Editing a minibinder against a probable molybdenum cofactor guanylyltransferase

The binder covers a surface where loops and helices from near the start of the target's chain meet those from its far end, with a short loop from the middle of the chain between them. Aliphatic and aromatic side chains line this patch, with polar and charged groups around them. The target is a probable molybdenum cofactor guanylyltransferase from the Bacteroidota/Chlorobiota group, and the binder is a helical miniprotein of 66 residues. All structures and binding outcomes here come from a model's predictions, and none is measured in the lab.

Target sequence: MKNRTLYILCGGESRRMGQDKALLQIQGKSFLEHIIERTLPIFDSVTLLTGGRSLSTDIRQIPDAMPDVGPLGGILAALHDTQADSIALLPVDLPLISDESLHTLNAPIDKNLDARLAQSTDRIQPLCGIYHIRITGKLEQYLQSGNRAVMGFMEEINCGYFSVSEEEIRNINTPEEYRKFI

Starting binder: SFSPPQILFIRYFAIYFANEARQELVDAGDEANAAEVEAMLAENDRLEDDDDVVQLARDFLDKFYP

Backbone model:
């Protein structure tokens, strides 16, 4: 059953290297469009968190709440935008997130928790998770104090976790890493 | 075998690294190899069989990132 908006983090610095990862075309559709098509059966809607840029797409997008504060600016914008008690967040660069994990992102959060974050055996992916709107004031204060570190903020709130495989949150940066995958 | 999300991931990075290789070949004046990379990009887009997509990616890496 669908019950919320998925906020997709499309932030992350685009270097002037000629390729925008979210807009890269695959069989006539952008990478972002492929991800949206996969998530629509699970969520009621999708909204893009685009940072300081505007993407050429029909999908609803909102800018960061504060300029130049990194991913937490997108989270704050989503917290201000939602009409629900919590937001579901997914970075655009995790295409291997499982359907099971996507359903977990759509599930209610325990009343005791401020957030529930994806965790593999080796690490936490704090940008993939559910965040309760009660953190909004704390996040505003954290950013206004000049702090930007995502994990620093997560240490100041009550976090739970849900298990993902390492593949679900895998990054590939080199041809050698890609070769090992295939 | 690879799942549909894994195949999308494989196509994505094949395109990403092919675009970088093509630009490097163009910058070096290697028009023949740049054209071959362009043909591989077109074939990646056309292919529907998952095993063929994976093999194309492997063939690309073997030639351009040995």
């Amino acid at each position: 059953m669908k019950n919320r908006t998925l906020y997709i983090l499309c932030g992350g610095e685009s270097r002037r290297m000629g390729q925008d990862k979210a807009l890269l075309q695959i069989q006539g559709k952008s990478f972002l469009e492929h991800i949206i098509e996969r998530t629509l059966p699970i969520f009621d809607s999708v909204t893009l968190l685009t940072g300081g840029r505007s993407l050429s797409t029909d999908i609803r997008q909102i800018p960061d709440a504060m300029p130049d504060v990194g991913p937490l600016g997108g989270i704050l914008a989503a917290l201000h935008d939602t009409q629900a008690d919590s937001i579901a967040l997914l970075p655009v660069d995790l295409p291997l997130i499982s359907d099971e994990s996507l359903h977990t992102l759509n599930a209610p959060i325990d009343k005791n928790l401020d957030a529930r974050l994806a965790q593999s055996t080796d690490r936490i992916q704090p940008l993939c998770g559910i965040y309760h709107i009660r953190i909004t004031g704390k996040l505003e204060q954290y950013l206004q104090s000049g702090n930007r570190a995502v994990m620093g903020f997560m240490e100041e709130i009550n976090c739970g976790y849900f298990s993902v495989s390492e593949e679900e949150i895998r990054n590939i940066n080199t041809p050698e890493e890609y070769r090992k995958f295939i | 075998s690879f799942s549909p999300p894994q195949i999308l991931f494989i196509r994505y990075f094949a395109i990403y690294f092919a675009n970088e290789a093509r630009q490097e070949l163009v910058d070096a004046g290697d028009e023949a190899n740049a054209a071959e990379v362009e043909a591989m990009l077109a074939e990646n887009d056309r292919l529907e069989d998952d095993d063929d997509v994976v093999q194309l990616a492997r063939d690309f890496l073997d030639k351009f990132y040995p």

The binder's first helix lies across the patch, its second reaches the edge at target Q27, and its third sits against the target's last helix. Each trial edits the current lead, meaning the best design so far, and is compared with it. Edits always refer to binder residues.

Trial 1. L8->S makes the design less likely to bind, by the model. The leucine, in the first helix, rests against target I26, F31 and H34, whereas serine keeps no lasting contact with the target. A small polar side chain probably leaves this largely hydrophobic spot uncovered. Binder F9 also shifts, trading target I172 and F181 for F31. The starting design remains the current lead.

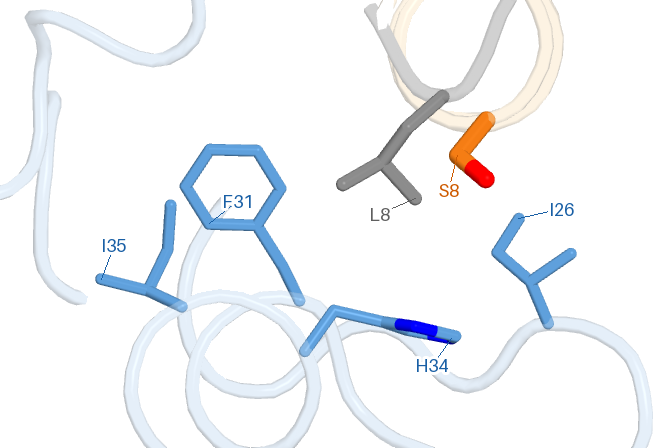
Binder edit L8->S beside target I26, F31, H34 and I35, with the old side chain in gray, the new one in orange and target residues in blue. Dashes in these pictures mark polar contacts in a single prediction; the text goes by what most predictions agree on, which may be fewer bonds.

Trial 2. With F9->Y and F13->L, the design is expected to be a stronger binder. Both sit in the first helix. Tyrosine keeps the phenylalanine's place among target P95, L96, I172 and F181, and adds a hydrogen bond to the backbone of I172. Leucine meets target I172 and Y178 just as F13 does, while binder F17 loses touch with I172. The new hydrogen bond is a plausible source of the gain, but this trial cannot separate the two edits. Both are carried into the new lead.

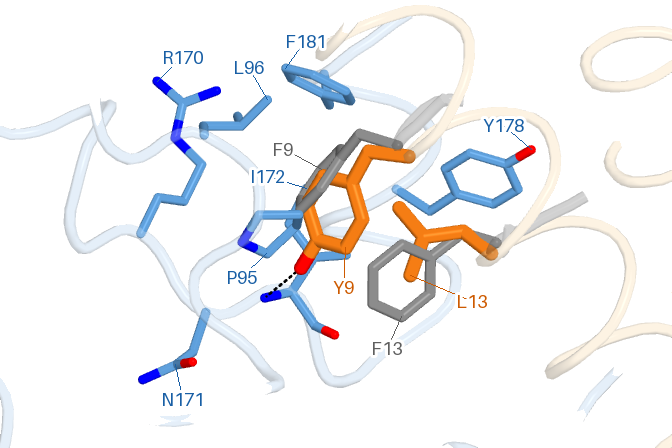
F9->Y and F13->L, with target P95, L96, I172, Y178 and F181.

Trial 3. Y9->M together with E48->D leaves the predicted binding about where it is. Methionine reaches the same hydrophobic target residues as tyrosine but cannot make its hydrogen bond to I172. In the loop after the second helix, D48 forms a hydrogen bond to target Q27, where the glutamate has no regular partner. Binder L8 and R11 lose contact with target I26 and Q27, respectively. Either the gains and losses offset each other, or a flexible hydrophobic chain serves nearly as well at position 9. Neither edit is kept.

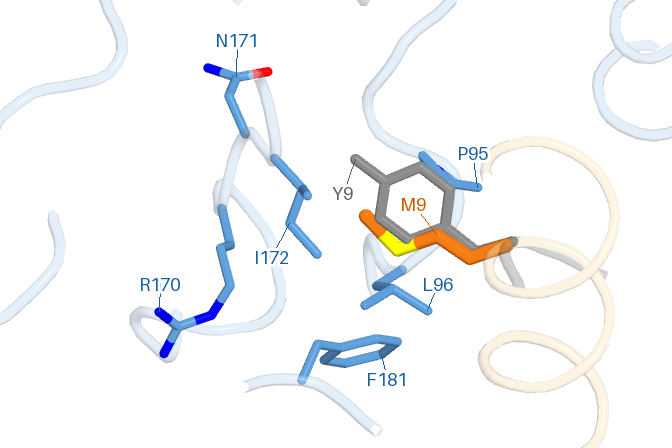
Y9->M, with target P95, L96, I172 and F181.

Trial 4. After P5->A, the design is about as likely to bind as the current lead, by the model. The proline, at the start of the first helix, only grazes target R38, P95 and L96 in this comparison, and alanine grazes P95 and L96. With such light contact, there seems to be little to lose by trimming the side chain. P5 stays.

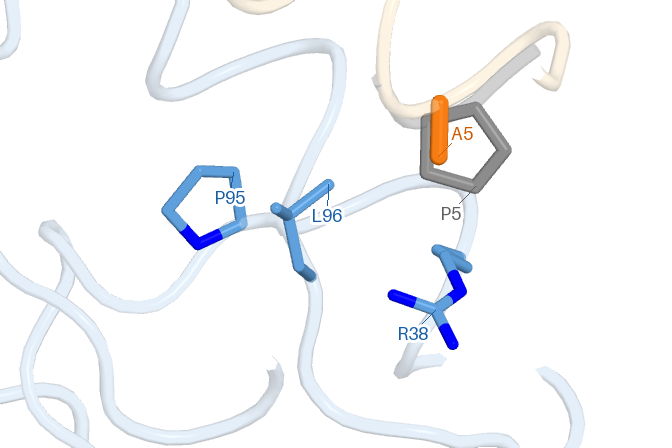
P5->A, with target R38, P95 and L96.

Trial 5. L13->M and Y16->Q give what is expected to be a stronger binder. Methionine keeps the leucine's contacts with target I172 and Y178, and binder F17 regains I172. A turn further along the first helix, tyrosine lies against target K21, while glutamine meets both K21 and L24. A slimmer, flexible polar side chain may fit beside the lysine more easily than a ring does, though this trial alone does not show which edit matters. The current lead now carries Y9, M13 and Q16.

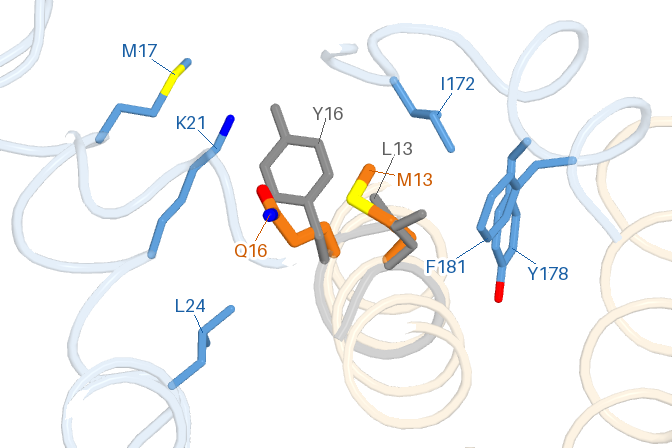
Y16->Q and L13->M, with target K21, L24, I172 and Y178.

Trial 6. R58->I lowers the modelled likelihood of binding. From the third helix, arginine lies along target I182, the last residue of the chain shown, and forms a hydrogen bond to its backbone. Isoleucine preserves the nonpolar contact but has no side-chain donor. The lost hydrogen bond is the likely cost, which suggests that hydrophobic contact alone is not enough here. R58 is retained.

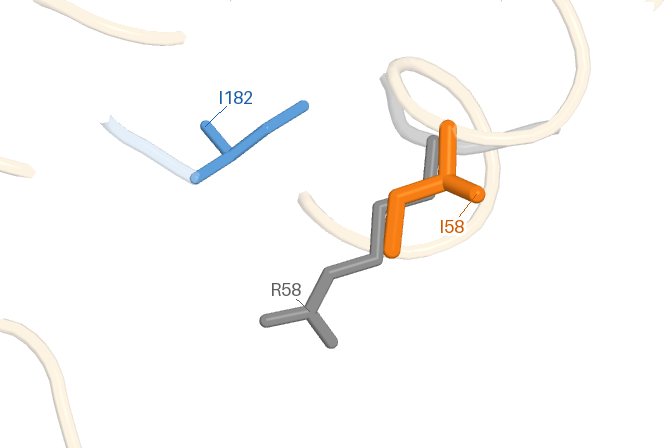
R58->I, with target I182.

Trial 7. P66->K makes no real difference to how likely the design is to bind, by the model. This is the binder's last residue, and both proline and lysine merely brush target R179. A positive charge near an arginine could be unfavorable, but a lysine at a chain end probably has room to turn toward solvent. The current lead is unchanged.

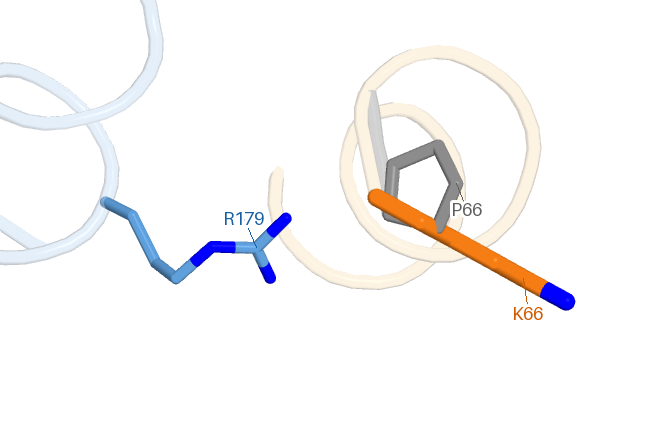
P66->K, with target R179.

Trial 8. A57->L combined with L61->K yields a far weaker binder in the prediction. Both positions are on the third helix. The small A57 fits against target Y178, yet the larger leucine only skims Y178 and I182, perhaps because it lacks room to settle. L61 covers target P175, Y178 and R179, whereas lysine gives up P175 and Y178 and lies by R179 and I182, bringing a positive side chain next to an arginine. The first helix is affected too, with L8 losing target I26 and F31 and Y9 losing F181. Either edit could be responsible, and both are dropped.

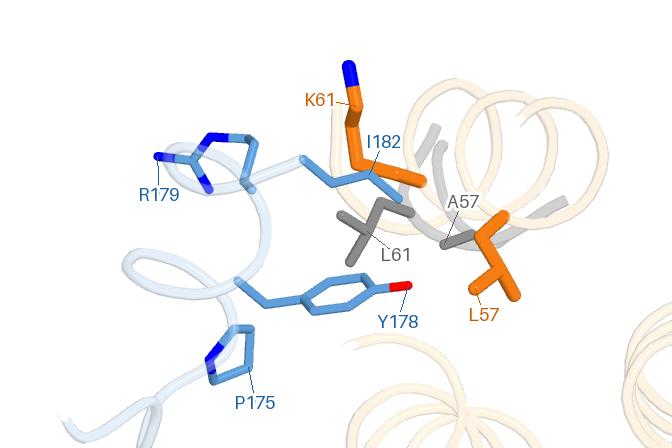
L61->K and A57->L, with target P175, Y178, R179 and I182.

Trial 9. The design with Y9->A and D45->L is much less likely to bind, by the model. Alanine still touches target P95 and L96 but falls short of I172 and F181, and the hydrogen bond to I172 disappears. In the second helix, D45 bonds to target Q27 through its own backbone and also uses its side chain to bond to the backbone of Q27. Leucine loses this pairing and leans on target Q25 and I26 instead. The large drop probably reflects some mix of an underfilled pocket and a lost polar anchor. Y9 and D45 stay in the current lead.

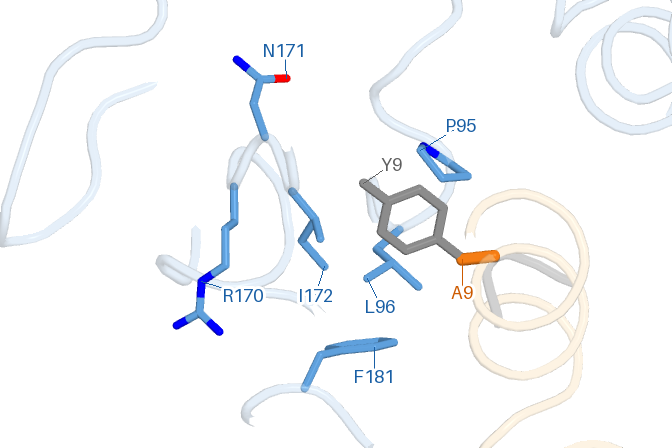
Y9->A, with target P95, L96, I172 and F181.

Trial 10. V54->F is expected to weaken binding. Valine, in the third helix, hardly reaches target I182, and phenylalanine makes fuller contact with it. Elsewhere, however, binder F2 loses I182, Q6 loses target F181, and the backbone of A14 loses its hydrogen bond to target Y178, although A14 now rests against that residue. The bulky ring may win its contact by unsettling its neighbors. The edit is not kept.

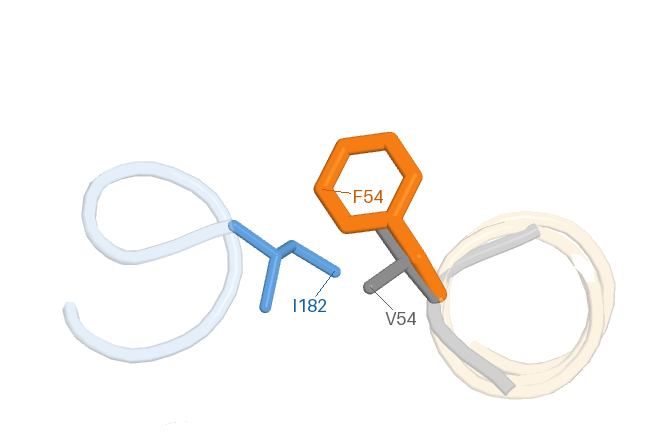
V54->F, with target I182.

Trial 11. I15->V with L47->A leaves the design less likely to bind, by the model. In the first helix, isoleucine spans target L24 and I26, while the shorter valine reaches only L24. Position 47, in a loop, has just a glancing contact with target Q27 as either leucine or alanine. Thinner hydrophobic cover at position 15 is the visible change, but removing L47 could also affect the binder's own fold. The current lead keeps both original residues.

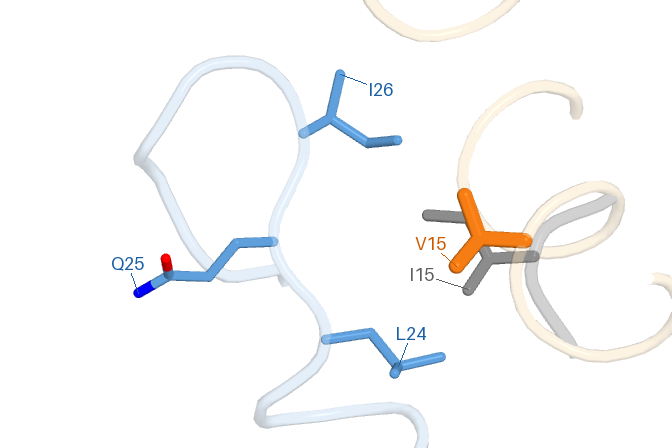
I15->V, with target L24, Q25 and I26.

Trial 12. D45->H produces what is expected to be a weaker binder. Histidine makes only faint contact with target Q25 and Q27, and the aspartate's hydrogen bonds to Q27 are gone. Binder I15 also slips off target I26. As a single edit, this gives direct support to the idea that position 45 matters, probably because a compact carboxylate is well suited to accepting a hydrogen bond from the target loop's backbone. D45 is retained.

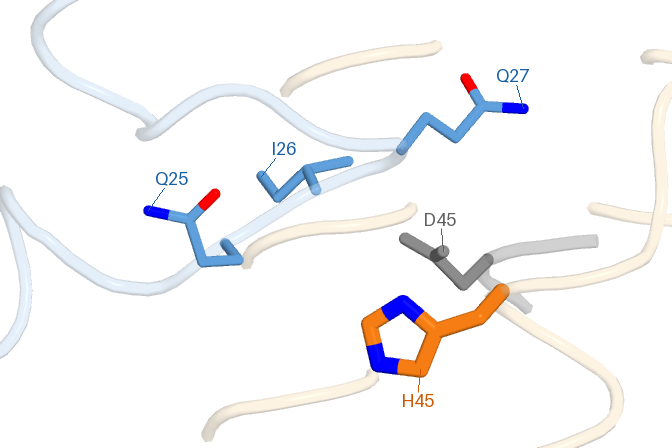
D45->H, with target Q25, I26 and Q27.

Trial 13. When Y12->H and D45->E are made together, the modelled chance of binding falls. Histidine, in the first helix, touches the same target residues as tyrosine, namely K21, L24, I26 and F31. Glutamate likewise preserves the aspartate's hydrogen bonds to target Q27. The contacts therefore do not explain the result. A smaller, more polar ring may cover the hydrophobic surface less well, or the longer acid may fit less comfortably. Neither edit goes forward.

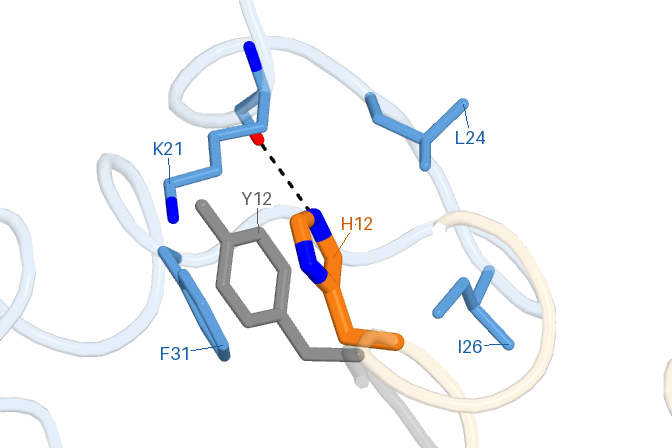
Y12->H, with target K21, L24, I26 and F31.

Trial 14. F2->V plus Y9->W is predicted to bind more weakly than the current lead. Near the binder's N-terminus, F2 lies against target I182, and valine makes no consistent contact. Tryptophan keeps target P95, I172 and F181 and picks up F31, but loses L96 and the hydrogen bond to I172. Binder Y12 gains contacts along the target's Q25 to S30 stretch, while L8 loses target I26 and F31 and Q6 loses its hydrogen bond to target E167. The larger ring may be displacing the helix, though the loss of F2 could contribute as well. Both edits are set aside.

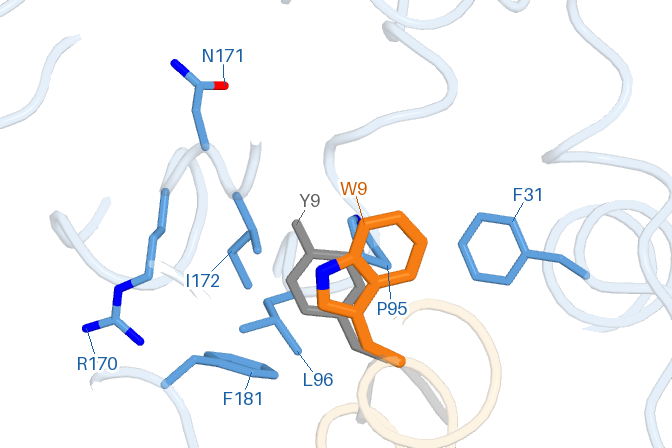
Y9->W, with target F31, P95, L96, I172 and F181.

Trial 15. M13->L makes the design more likely to bind, by the model. Both side chains sit against target I172 and Y178, and binder F17 again loses I172, so the contacts offer no clear reason. Leucine is less flexible than methionine and may fill the space at a smaller cost in freedom of motion. The edit is kept. This new lead differs from the trial 2 design only by Y16->Q, which points to the glutamine as the source of the gain in trial 5.

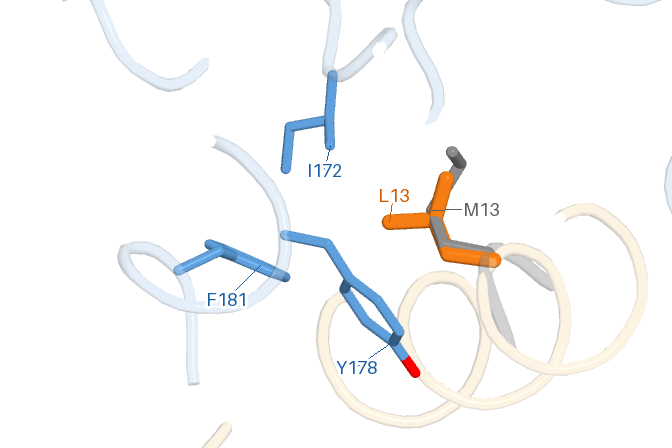
M13->L, with target I172, Y178 and F181.

Trial 16. With P5->W and L61->G, the expected result is a weaker binder. Proline touches target R38, while tryptophan spreads over F31, H34, I35 and R38 and forms a hydrogen bond to the backbone of target P95. Meanwhile, binder Q6 loses target L96 and its hydrogen bond to E167. Glycine at position 61 makes a backbone hydrogen bond to target R179, but gives up the leucine's cover of P175, Y178 and R179, and it tends to destabilize helices. That loss may outweigh anything the tryptophan adds, or the tryptophan may itself be disruptive. The current lead stands.

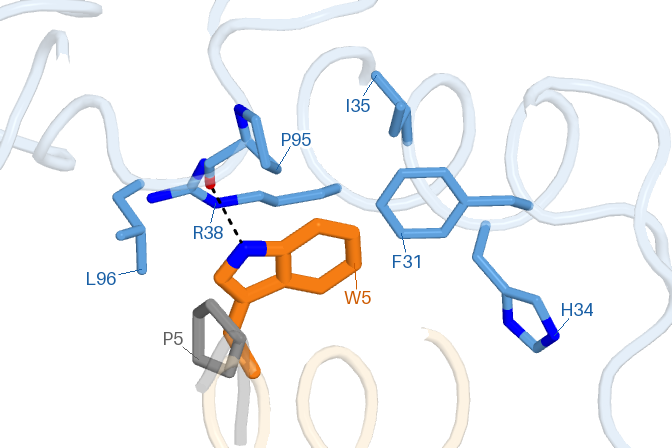
P5->W, with target F31, H34, I35, R38, P95 and L96.

Trial 17. Y12->E and E48->D reduce the likelihood of binding, by the model. Glutamate at position 12 keeps target I26 and F31 but loses K21 and L24, and it forms no salt bridge with the lysine. D48 again makes a hydrogen bond to target Q27. Since E48->D is also part of the neutral trial 3, the likelier cause is replacing an aromatic ring with a charge on a mostly hydrophobic surface. Neither edit is adopted.

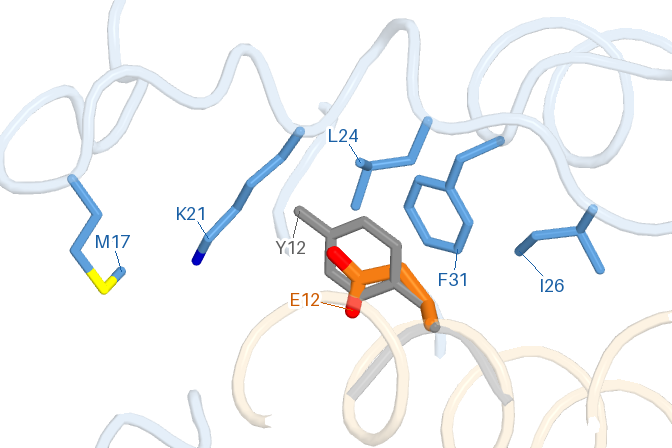
Y12->E, with target K21, L24, I26 and F31.

Trial 18. Y9->I paired with Y12->R is expected to be a much weaker binder. Isoleucine touches target F31, P95 and F181, but loses L96, I172 and the backbone hydrogen bond, so its short, branched shape seems a poor substitute for tyrosine. Arginine retains target I26 and F31, loses L24, and puts a positive charge close to that of target K21. Disturbing both adjacent anchors probably accounts for the size of the drop, though their shares are unknown. The current lead keeps both tyrosines.

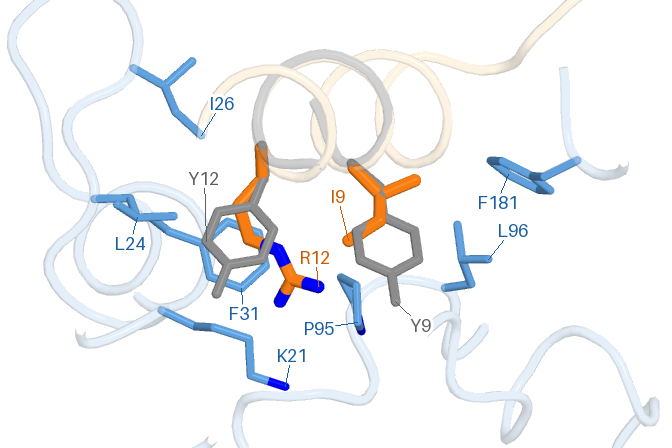
Y9->I and Y12->R, with target K21, L24, I26, F31, P95, L96 and F181.

The best design overall comes from trial 15 and differs from the start by F9->Y, F13->L and Y16->Q. By the model, it is far more likely to bind than the starting design, and its interface is predicted with confidence.

Final binder: SFSPPQILYIRYLAIQFANEARQELVDAGDEANAAEVEAMLAENDRLEDDDDVVQLARDFLDKFYP

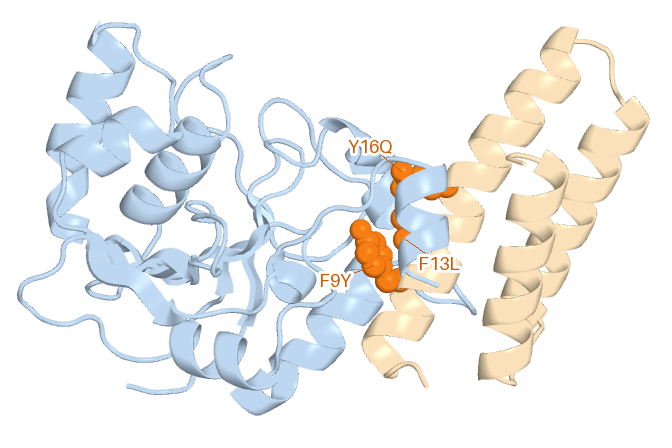
The whole final complex, with the target in pale blue, the binder in pale orange and the side chains that differ from the start as orange spheres.

Against this target, the predictions favor a first helix with a well-fitted hydrophobic face. Binder position 8 suits a leucine over target I26, F31 and H34. Position 9 suits a tyrosine that fills the pocket at target P95, L96, I172 and F181 and bonds to the I172 backbone. Methionine may be tolerated there, whereas designs with alanine, isoleucine or tryptophan fare worse, each alongside a second edit. On similar paired evidence, position 12 favors tyrosine over histidine or a charged residue. Leucine is preferred to methionine at 13, against target I172 and Y178, and glutamine to tyrosine at 16, beside target K21. Isoleucine appears worth keeping at 15.

At the edges, the predictions favor aspartate at binder position 45 to hydrogen-bond with target Q27, and arginine at 58 to reach the backbone of target I182. A small residue at 57 and a leucine at 61 appear to suit the surface around target Y178, while positions 5 and 66 tolerate alanine and lysine, respectively. The changes to avoid are those that shrink the hydrophobic anchors, remove the edge hydrogen bonds, bring positive charge up against target K21 or R179 within the interface, or add bulk, as at position 54, that gains one contact at the expense of others.